Scientist: The target is pyridoxamine 5'-phosphate oxidase from Bacillota.

Target sequence: MRRRDREVKNPEEILAIMRKCDVCNVAFFDKEFPYVIPLNFGVEYENEEFTMYFHSSIAGKKLDLLQDNNKVAFSMSCSHNLITGDLACDCTMEFESVCGNGTIEILGEEEKMPALTKLMNHYQPGIEHKYDERLFKVVSVLKLNVNEIYGKRLKKKGM

Starting minibinder sequence: MSEEEMLEEALEILIEILRELYGDKGMSEEEIEELAEEILESLEDGDENDPFIRLMIELQERNQ

In silico complex, binder last:
């Protein structure tokens, strides 16, 4: 049964949850089972669309899988806190989470620096990022265009 | 260039950068090579304690 009281629909609130998360778990299509890995990410919301940015190895399994099928799912969560009452039946687990799906494209050379800036802004906001250009041969940068996105939150009731 | 050759070049680039950053701070050549390999592996496998992010932060601070 779906808990509608936990839904977060406002994009600005969804973005706020995402900015509190450090890691996004991304599921890629693979052969028999999905391939799921944790990735650090950057996020933006512009023109009523969410976009996420990831860095990756210059070669490897993720890039190979994306050549076959660039559709992915993702999940992130944060703000976990077990709240106990005087009675065990009053226990609740606070959380915030965002899940969704979309498509990933591998960015070309001209797009790497702007995308890396958006990723680094997630972890170091408010500074001017400067890059050692040699690093552009070390990493690929992935852009996830979000198709569907769902926010959820459970905070302590009735206080 | 083959995928293997690209990964070898990436490793050598990481080693050069780490040597510049940590070589005169007491990190041995073996420790630098191990860190470069750790970073390259984390870019493929993922790592919640992301050493590439930490490298980017260190490089940013050095340039200030």
């Amino acid at each position: 049964m779906r808990r509608r009281d936990r839904e977060v629909k406002n994009p600005e609130e969804i973005l706020a949850i995402m900015r509190k998360c450090d890691v996004c778990n991304v599921a890629f299509f693979d052969k028999e089972f999905p391939y799921v890995i944790p990735l650090n990410f950057g996020v933006e919301y512009e023109n009523e669309e969410f976009t996420m940015y990831f860095h990756s190895s210059i070669a490897g399994k993720k890039l190979d899988l994306l050549q076959d099928n660039n559709k992915v799912a993702f999940s992130m969560s944060c703000s976990h806190n077990l709240i106990t009452g005087d009675l065990a039946c009053d226990c609740t687990m606070e959380f915030e989470s965002v899940c969704g799906n979309g498509t990933i494209e591998i960015l070309g050379e001209e797009e790497k620096m702007p995308a890396l800036t958006k990723l680094m802004n997630h972890y170091q906001p408010g500074i001017e990022h400067k890059y050692d250009e040699r690093l552009f041969k070390v990493v690929s940068v992935l852009k996830l265009n979000v198709n569907e996105i769902y926010g959820k939150r459970l905070k302590k009731k009735g206080m | 260039m083959s995928e293997e050759e690209m990964l070898e070049e990436a490793l050598e680039i990481l080693i050069e950068i780490l040597r510049e950053l940590y070589g005169d701070k007491g990190m041995s050549e073996e420790e630098i090579e191990e860190l470069a390999e750790e970073i390259l592996e984390s870019l493929e496998d993922g790592d919640e304690n992301d050493p590439f992010i930490r490298l980017m932060i260190e490089l940013q601070e050095r340039n200030q």

Colleague: All structures and binding effects here are inferred by computation, not observed.

Scientist: What happens when the binder's Leu43 goes to Tyr and Ile57 to His?

Colleague: The predicted effect is negative. Leu43, in the second helix, lies against the target's His55, Ser56, Ser57 and Val139. Tyr also reaches the target's Val138, but loses the backbone hydrogen bond with Ser57, so the ring may be too bulky. His57 keeps Ile's contact with the target's Gln124.

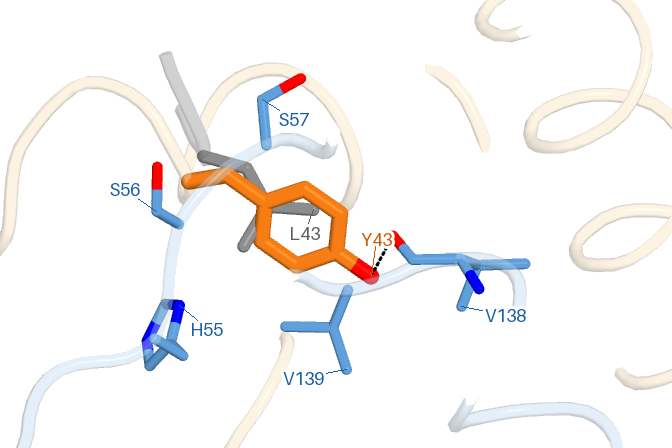
Leu43 to Tyr beside target His55, Ser57 and Val138, with the old side chain gray, the new one orange and target residues blue. These views use one predicted model apiece and draw its polar contacts as dashes; the text counts only contacts that most of the models share.

Scientist: How about Glu44 to Gln with Ile53 to Ser?

Colleague: This pair is predicted to be harmful. Neutral Gln gives up Glu44's salt bridge with the target's Lys62 and its hydrogen bond to the Lys61 backbone. In the third helix, Ser53 hydrogen-bonds to the target's His55 but no longer covers Asn40 or Tyr123. Either loss could matter.

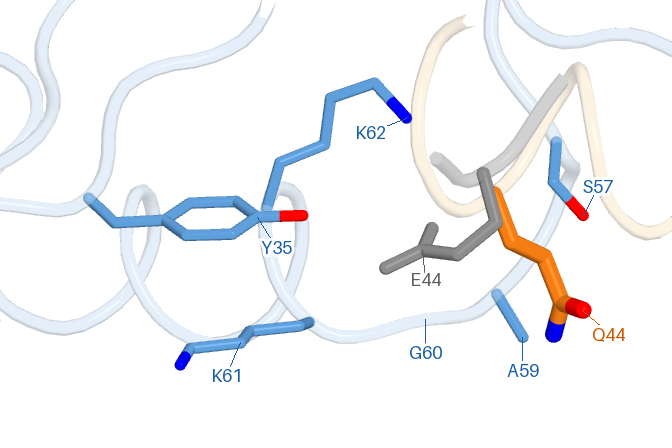
Glu44 to Gln near target Gly60, Lys61 and Lys62.

Scientist: And Met6 to Lys, Glu12 to Asp and Ile17 to Val, all in the first helix?

Colleague: The predicted effect is positive, making this the best design so far. Lys6 rests on the target's Ile58, which Met only grazed. Position 12 has no lasting contact either way, and the smaller Val17 draws back from the target's Asp132, Arg134 and Leu135. Elsewhere, the binder's Phe52 reaches that leucine. Better seating may explain the gain, but no single mutation can be credited.

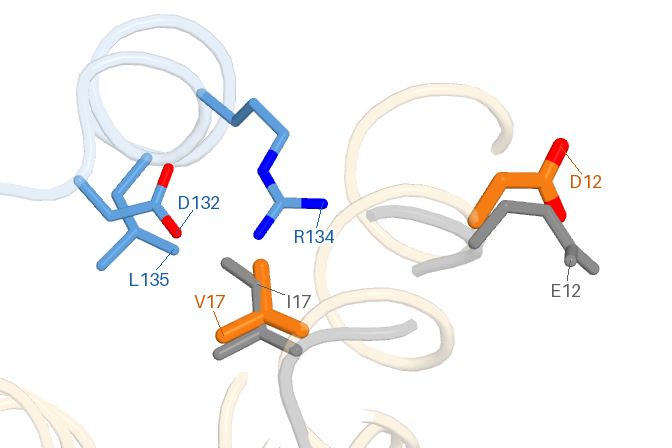
Ile17 to Val and Glu12 to Asp, shown with target Asp132, Arg134 and Leu135.

Scientist: Building on that, what about Glu9 to Arg, Leu14 to Gln and Met56 to Phe?

Colleague: That mutant is predicted to be very harmful. Reversing the charge at position 9 removes a salt bridge with the target's Lys137, and polar Gln14 hardly meets Val138, where Leu had packed. Phe56 adds contact with the target's Leu116 and Leu135, so the first helix's losses may be the greater problem.

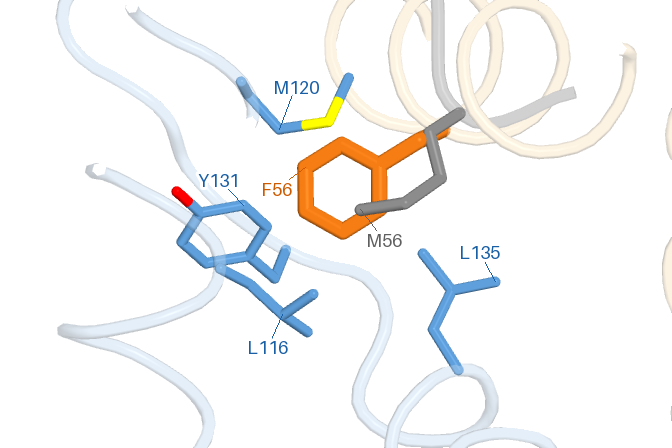
Met56 to Phe among target Leu116, Met120, Tyr131 and Leu135.

Scientist: Suppose Leu7 goes to Met, Leu43 to Tyr and Phe52 to Met.

Colleague: The predicted effect is strongly negative. Met7 adds contact with the target's Ile58, but Tyr43 again loses the backbone bond with the target's Ser57. Met52 keeps the target's His55 and Val139 while letting go of Leu135. A flexible chain may fill that space less well than a flat ring.

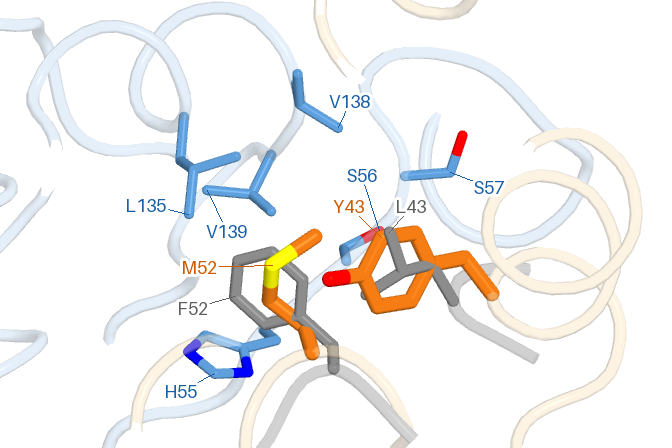
Leu43 to Tyr and Phe52 to Met near target His55, Ser57, Leu135 and Val139.

Scientist: What do Ala10 to Leu and Gln60 to Glu do?

Colleague: They are predicted to be harmful. The larger Leu10 trades the target's Val138 for Ile58, and the binder's Glu3 and Leu7 leave the target's Ala59, suggesting a displaced helix. Glu60 still bonds to the target's His129 but loses the hydrogen bond to the Lys130 backbone, perhaps because it lacks Gln's amide donor.

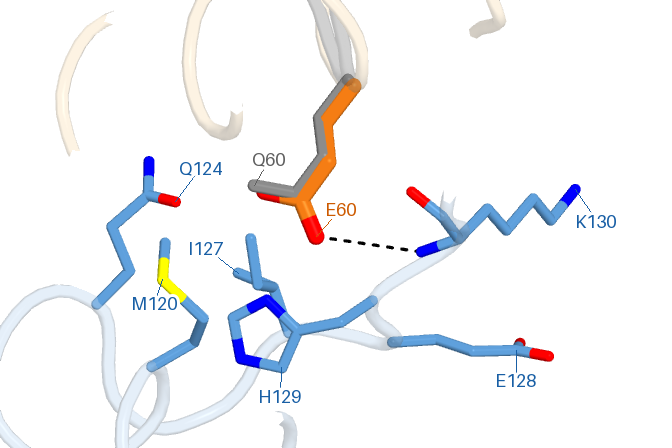
Gln60 to Glu beside target His129 and Lys130.

Scientist: And Glu20 to Asp, Ile57 to Tyr and Gln64 to Trp?

Colleague: Here the predicted effect is negative. Asp20 keeps the salt bridge with the target's Arg134 and escapes the like charge of Asp132. Tyr57 still meets the target's Gln124, and Trp64 gains contact with Lys130. The binder's Glu9 loses its salt bridge, but otherwise the contacts don't explain the decline.

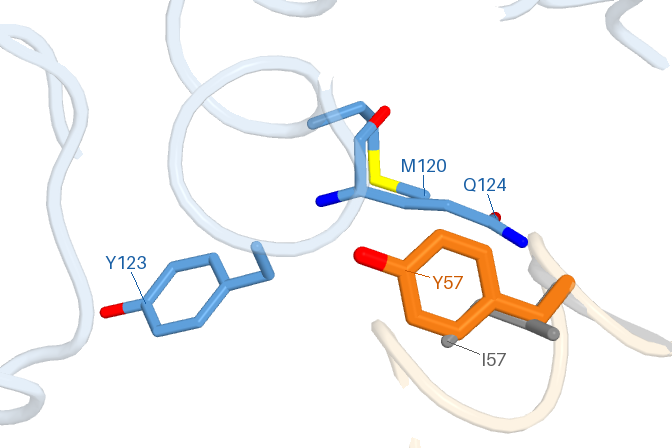
Ile57 to Tyr near target Met120, Tyr123 and Gln124.

Scientist: What about Glu3 to Ser with Leu14 to Lys?

Colleague: These are predicted to be very harmful, and the binder's placement becomes too uncertain to read contacts. Glu3 had touched the target's Ala59, near the like-charged Asp64, while Leu14 covered Val138. Putting a charge against that hydrophobic residue is a plausible cause, consistent with the earlier Gln14 mutant, though neither changes position 14 alone.

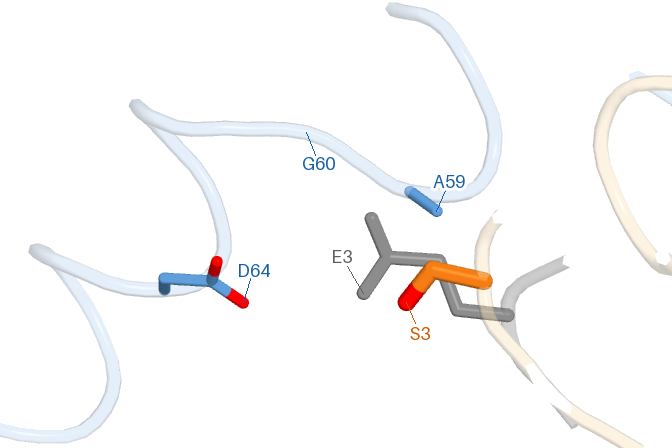
Glu3 to Ser, shown with target Ala59, Gly60 and Asp64.

Scientist: How do Ala10 to Ile and Glu44 to Val fare?

Colleague: Their predicted effect is strongly negative. Ile10 touches the target's Ile58 and Val138, but the binder's Leu14 loses Val138 and Glu9 loses its salt bridge, as if the added bulk pries the helix away. Val44 keeps a backbone hydrogen bond to the target's Lys62 but cannot pair with its charge.

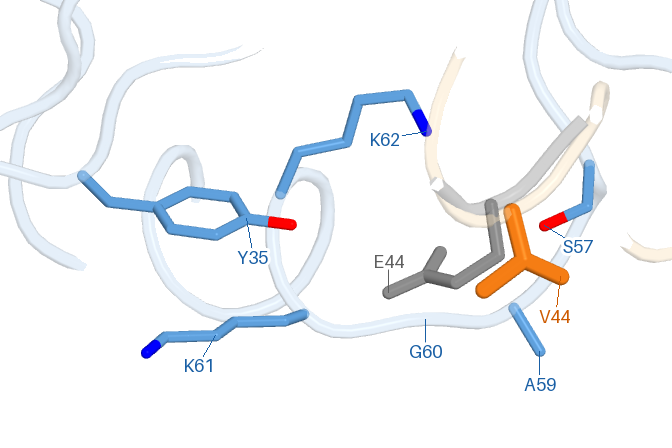
Glu44 to Val near target Gly60, Lys61 and Lys62.

Scientist: What if Gln60 goes to Ser and Asn63 to Leu?

Colleague: That is predicted to be helpful, and both mutations join the best design so far. Ser60 gives up the target's His129 but retains the hydrogen bond to the Lys130 backbone. Asn63 had no lasting contact, whereas Leu lies against the target's Lys130 and Tyr131. The binder's Leu55 and Leu59 also reach the target's Leu135, so the third helix probably buries more nonpolar surface.

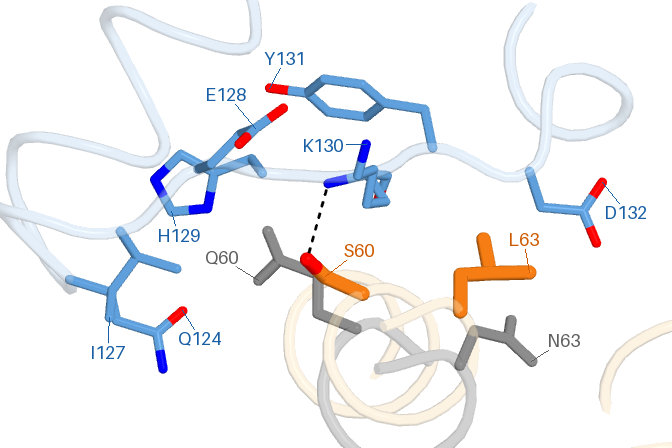
Gln60 to Ser and Asn63 to Leu beside target His129, Lys130 and Tyr131.

Scientist: From there, what about Ile53 to Leu and Leu59 to Val?

Colleague: The predicted effect is positive, so this becomes the best design so far. Leu53 holds the target's Leu119 and Tyr123 while releasing polar Asn40. Val59 moves from the target's Leu135 to Asp132. Meanwhile, the binder's Val17 meets the target's Leu135 and Met56 meets Leu116. These modest changes of shape may improve the hydrophobic fit.

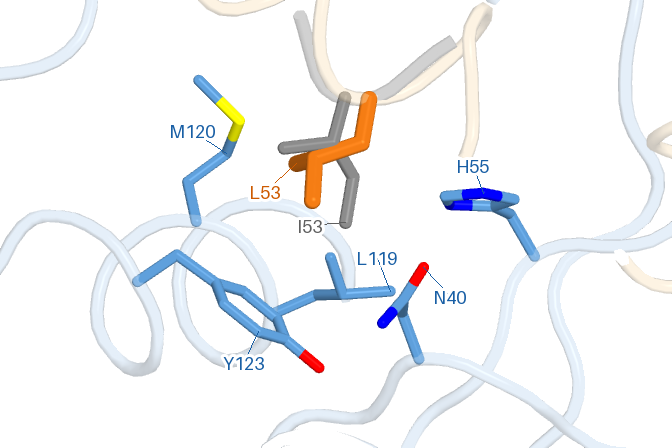
Ile53 to Leu among target Asn40, Leu119 and Tyr123.

Scientist: And Glu48 to Thr, Met56 to Lys and Glu61 to Met?

Colleague: The combination is predicted to be harmful. Thr48, in a loop, keeps the target's Val23 and Pro38, and position 61 loses only a glancing contact with Gln124. Lys56 hydrogen-bonds to the target's His55 but abandons Leu116. That bond may not repay the cost of placing a charge beside the target's Met120.

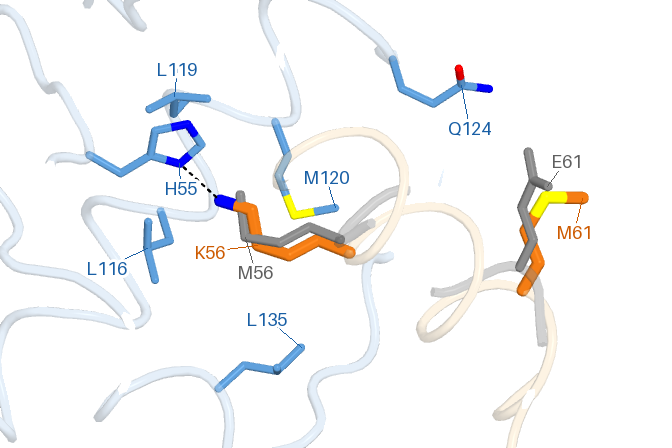
Met56 to Lys and Glu61 to Met, shown with target His55, Leu116, Met120 and Gln124.

Scientist: What comes of Leu40 to Val and Asp45 to Asn?

Colleague: They are predicted to be harmless, with no clear gain, so neither is kept. Both lie in the second helix. Val40 loses a faint contact with the target's Val138, and Asn45, like Asp, only skims the surface around the target's Ile37. These positions seem peripheral enough to tolerate conservative changes.

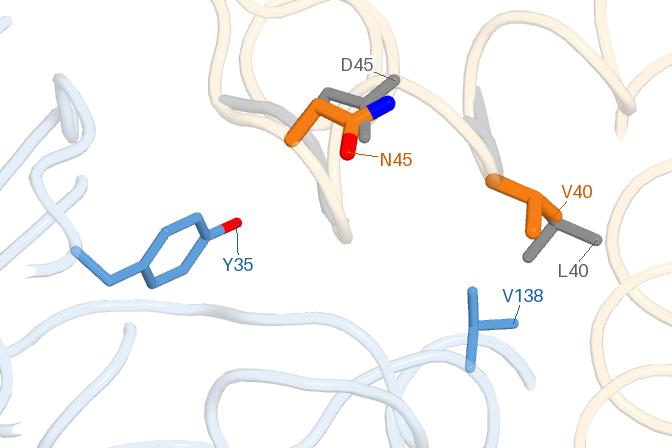
Asp45 to Asn and Leu40 to Val, shown with target Tyr35 and Val138.

Scientist: Take Leu7 to Tyr, Glu9 to Lys and Leu53 to Ala.

Colleague: The predicted effect is negative, and each mutation gives something up. Tyr7 leaves the target's Ile58 and Ala59. Lys9, like Arg before it, cannot pair with the target's Lys137. Ala53 seems too short to reach the target's Leu119 and Tyr123, much as Ser missed Tyr123.

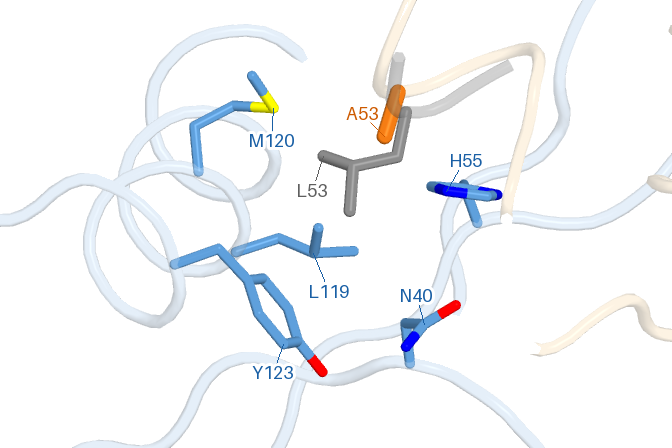
Leu53 to Ala near target His55, Leu119, Met120 and Tyr123.

Scientist: How about Ala10 to Lys, Glu48 to Phe and Phe52 to Met?

Colleague: This mutant is predicted to be very harmful. Lys10 reaches the target's Ile58, as the other large replacements did, while the binder's Glu3 and Lys6 lose their contacts. Phe48 keeps the target's Val23 but not Pro38, and Met52 loses Leu135 and Val139. Crowding at position 10 and poorer filling at 52 could both contribute.

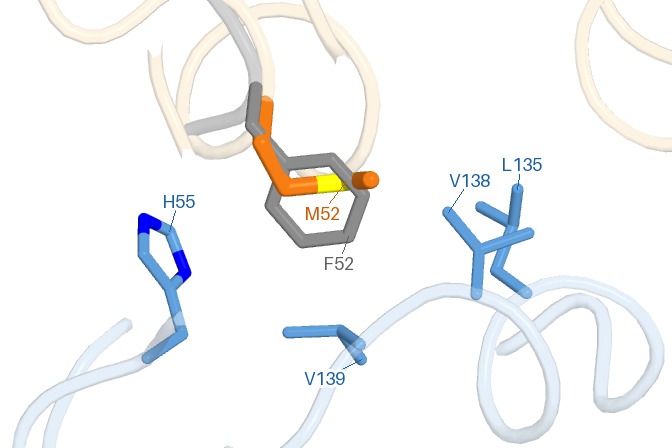
Phe52 to Met among target His55, Leu135, Val138 and Val139.

Scientist: And Ile13 to Met, Phe52 to Val and Ser60 to Gly?

Colleague: The predicted effect is strongly negative. Met13 stays on the target's Arg134 and Lys137 but loses Val138. The small Val52 falls short of the target's Leu135 and Val138, probably leaving a gap. Gly60 loses the hydrogen bond to the target's Lys130 backbone and may also loosen the helix.

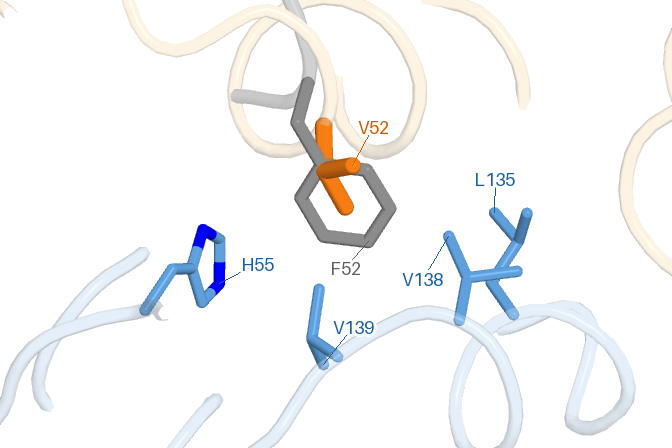
Phe52 to Val, shown with target His55, Leu135, Val138 and Val139.

Scientist: Which design comes out best overall?

Colleague: The one carrying Met6 to Lys, Glu12 to Asp, Ile17 to Val, Ile53 to Leu, Leu59 to Val, Gln60 to Ser and Asn63 to Leu. Its predicted effect relative to the start is strongly positive, and its interface is modelled with confidence.

Final sequence: MSEEEKLEEALDILIEVLRELYGDKGMSEEEIEELAEEILESLEDGDENDPFLRLMIEVSERLQ

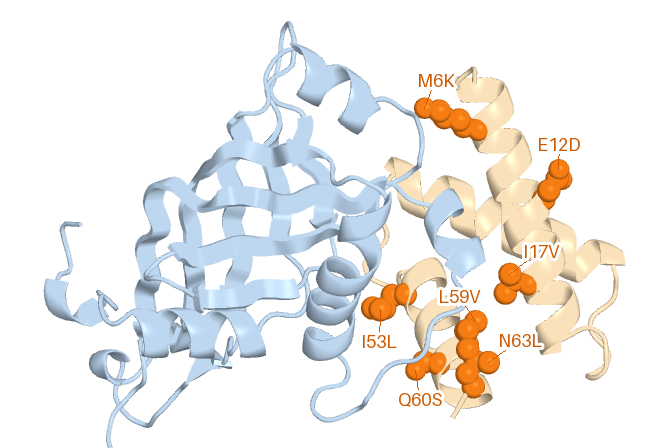
The final complex, with the target pale blue, the binder pale orange and side chains that differ from the start as orange spheres.

Scientist: So what does this target want from a binder?

Colleague: The mutations came in groups, so lessons about single positions are inferences. The predictions favor close hydrophobic cover of the target's Leu135, Val138 and Val139, using an aromatic Phe52, aliphatic Ile13 and Leu14, and a small Ala10. They also favor the binder's Leu53 and Met56 against the target's Leu116, Leu119, Met120 and Tyr123, and Leu43 where the binder's backbone bonds to the target's Ser57.

Around that core, they favor acidic binder residues facing the target's basic ones: Glu9 at Lys137, Glu16 and Glu20 at Arg134, and Glu44 at Lys62. Toward the binder's end, Ser60 supplies a hydrogen bond to the target's Lys130 backbone, and Leu63 covers Lys130 and Tyr131.

On the binder, the predictions argue against bulk at positions 10 and 43, polar or charged residues at 14, a positive charge at 9 or 56, and a neutral residue at 44. They likewise disfavor losing the ring at 52 or shrinking 53. A new hydrogen bond does not appear to make up for lost hydrophobic packing.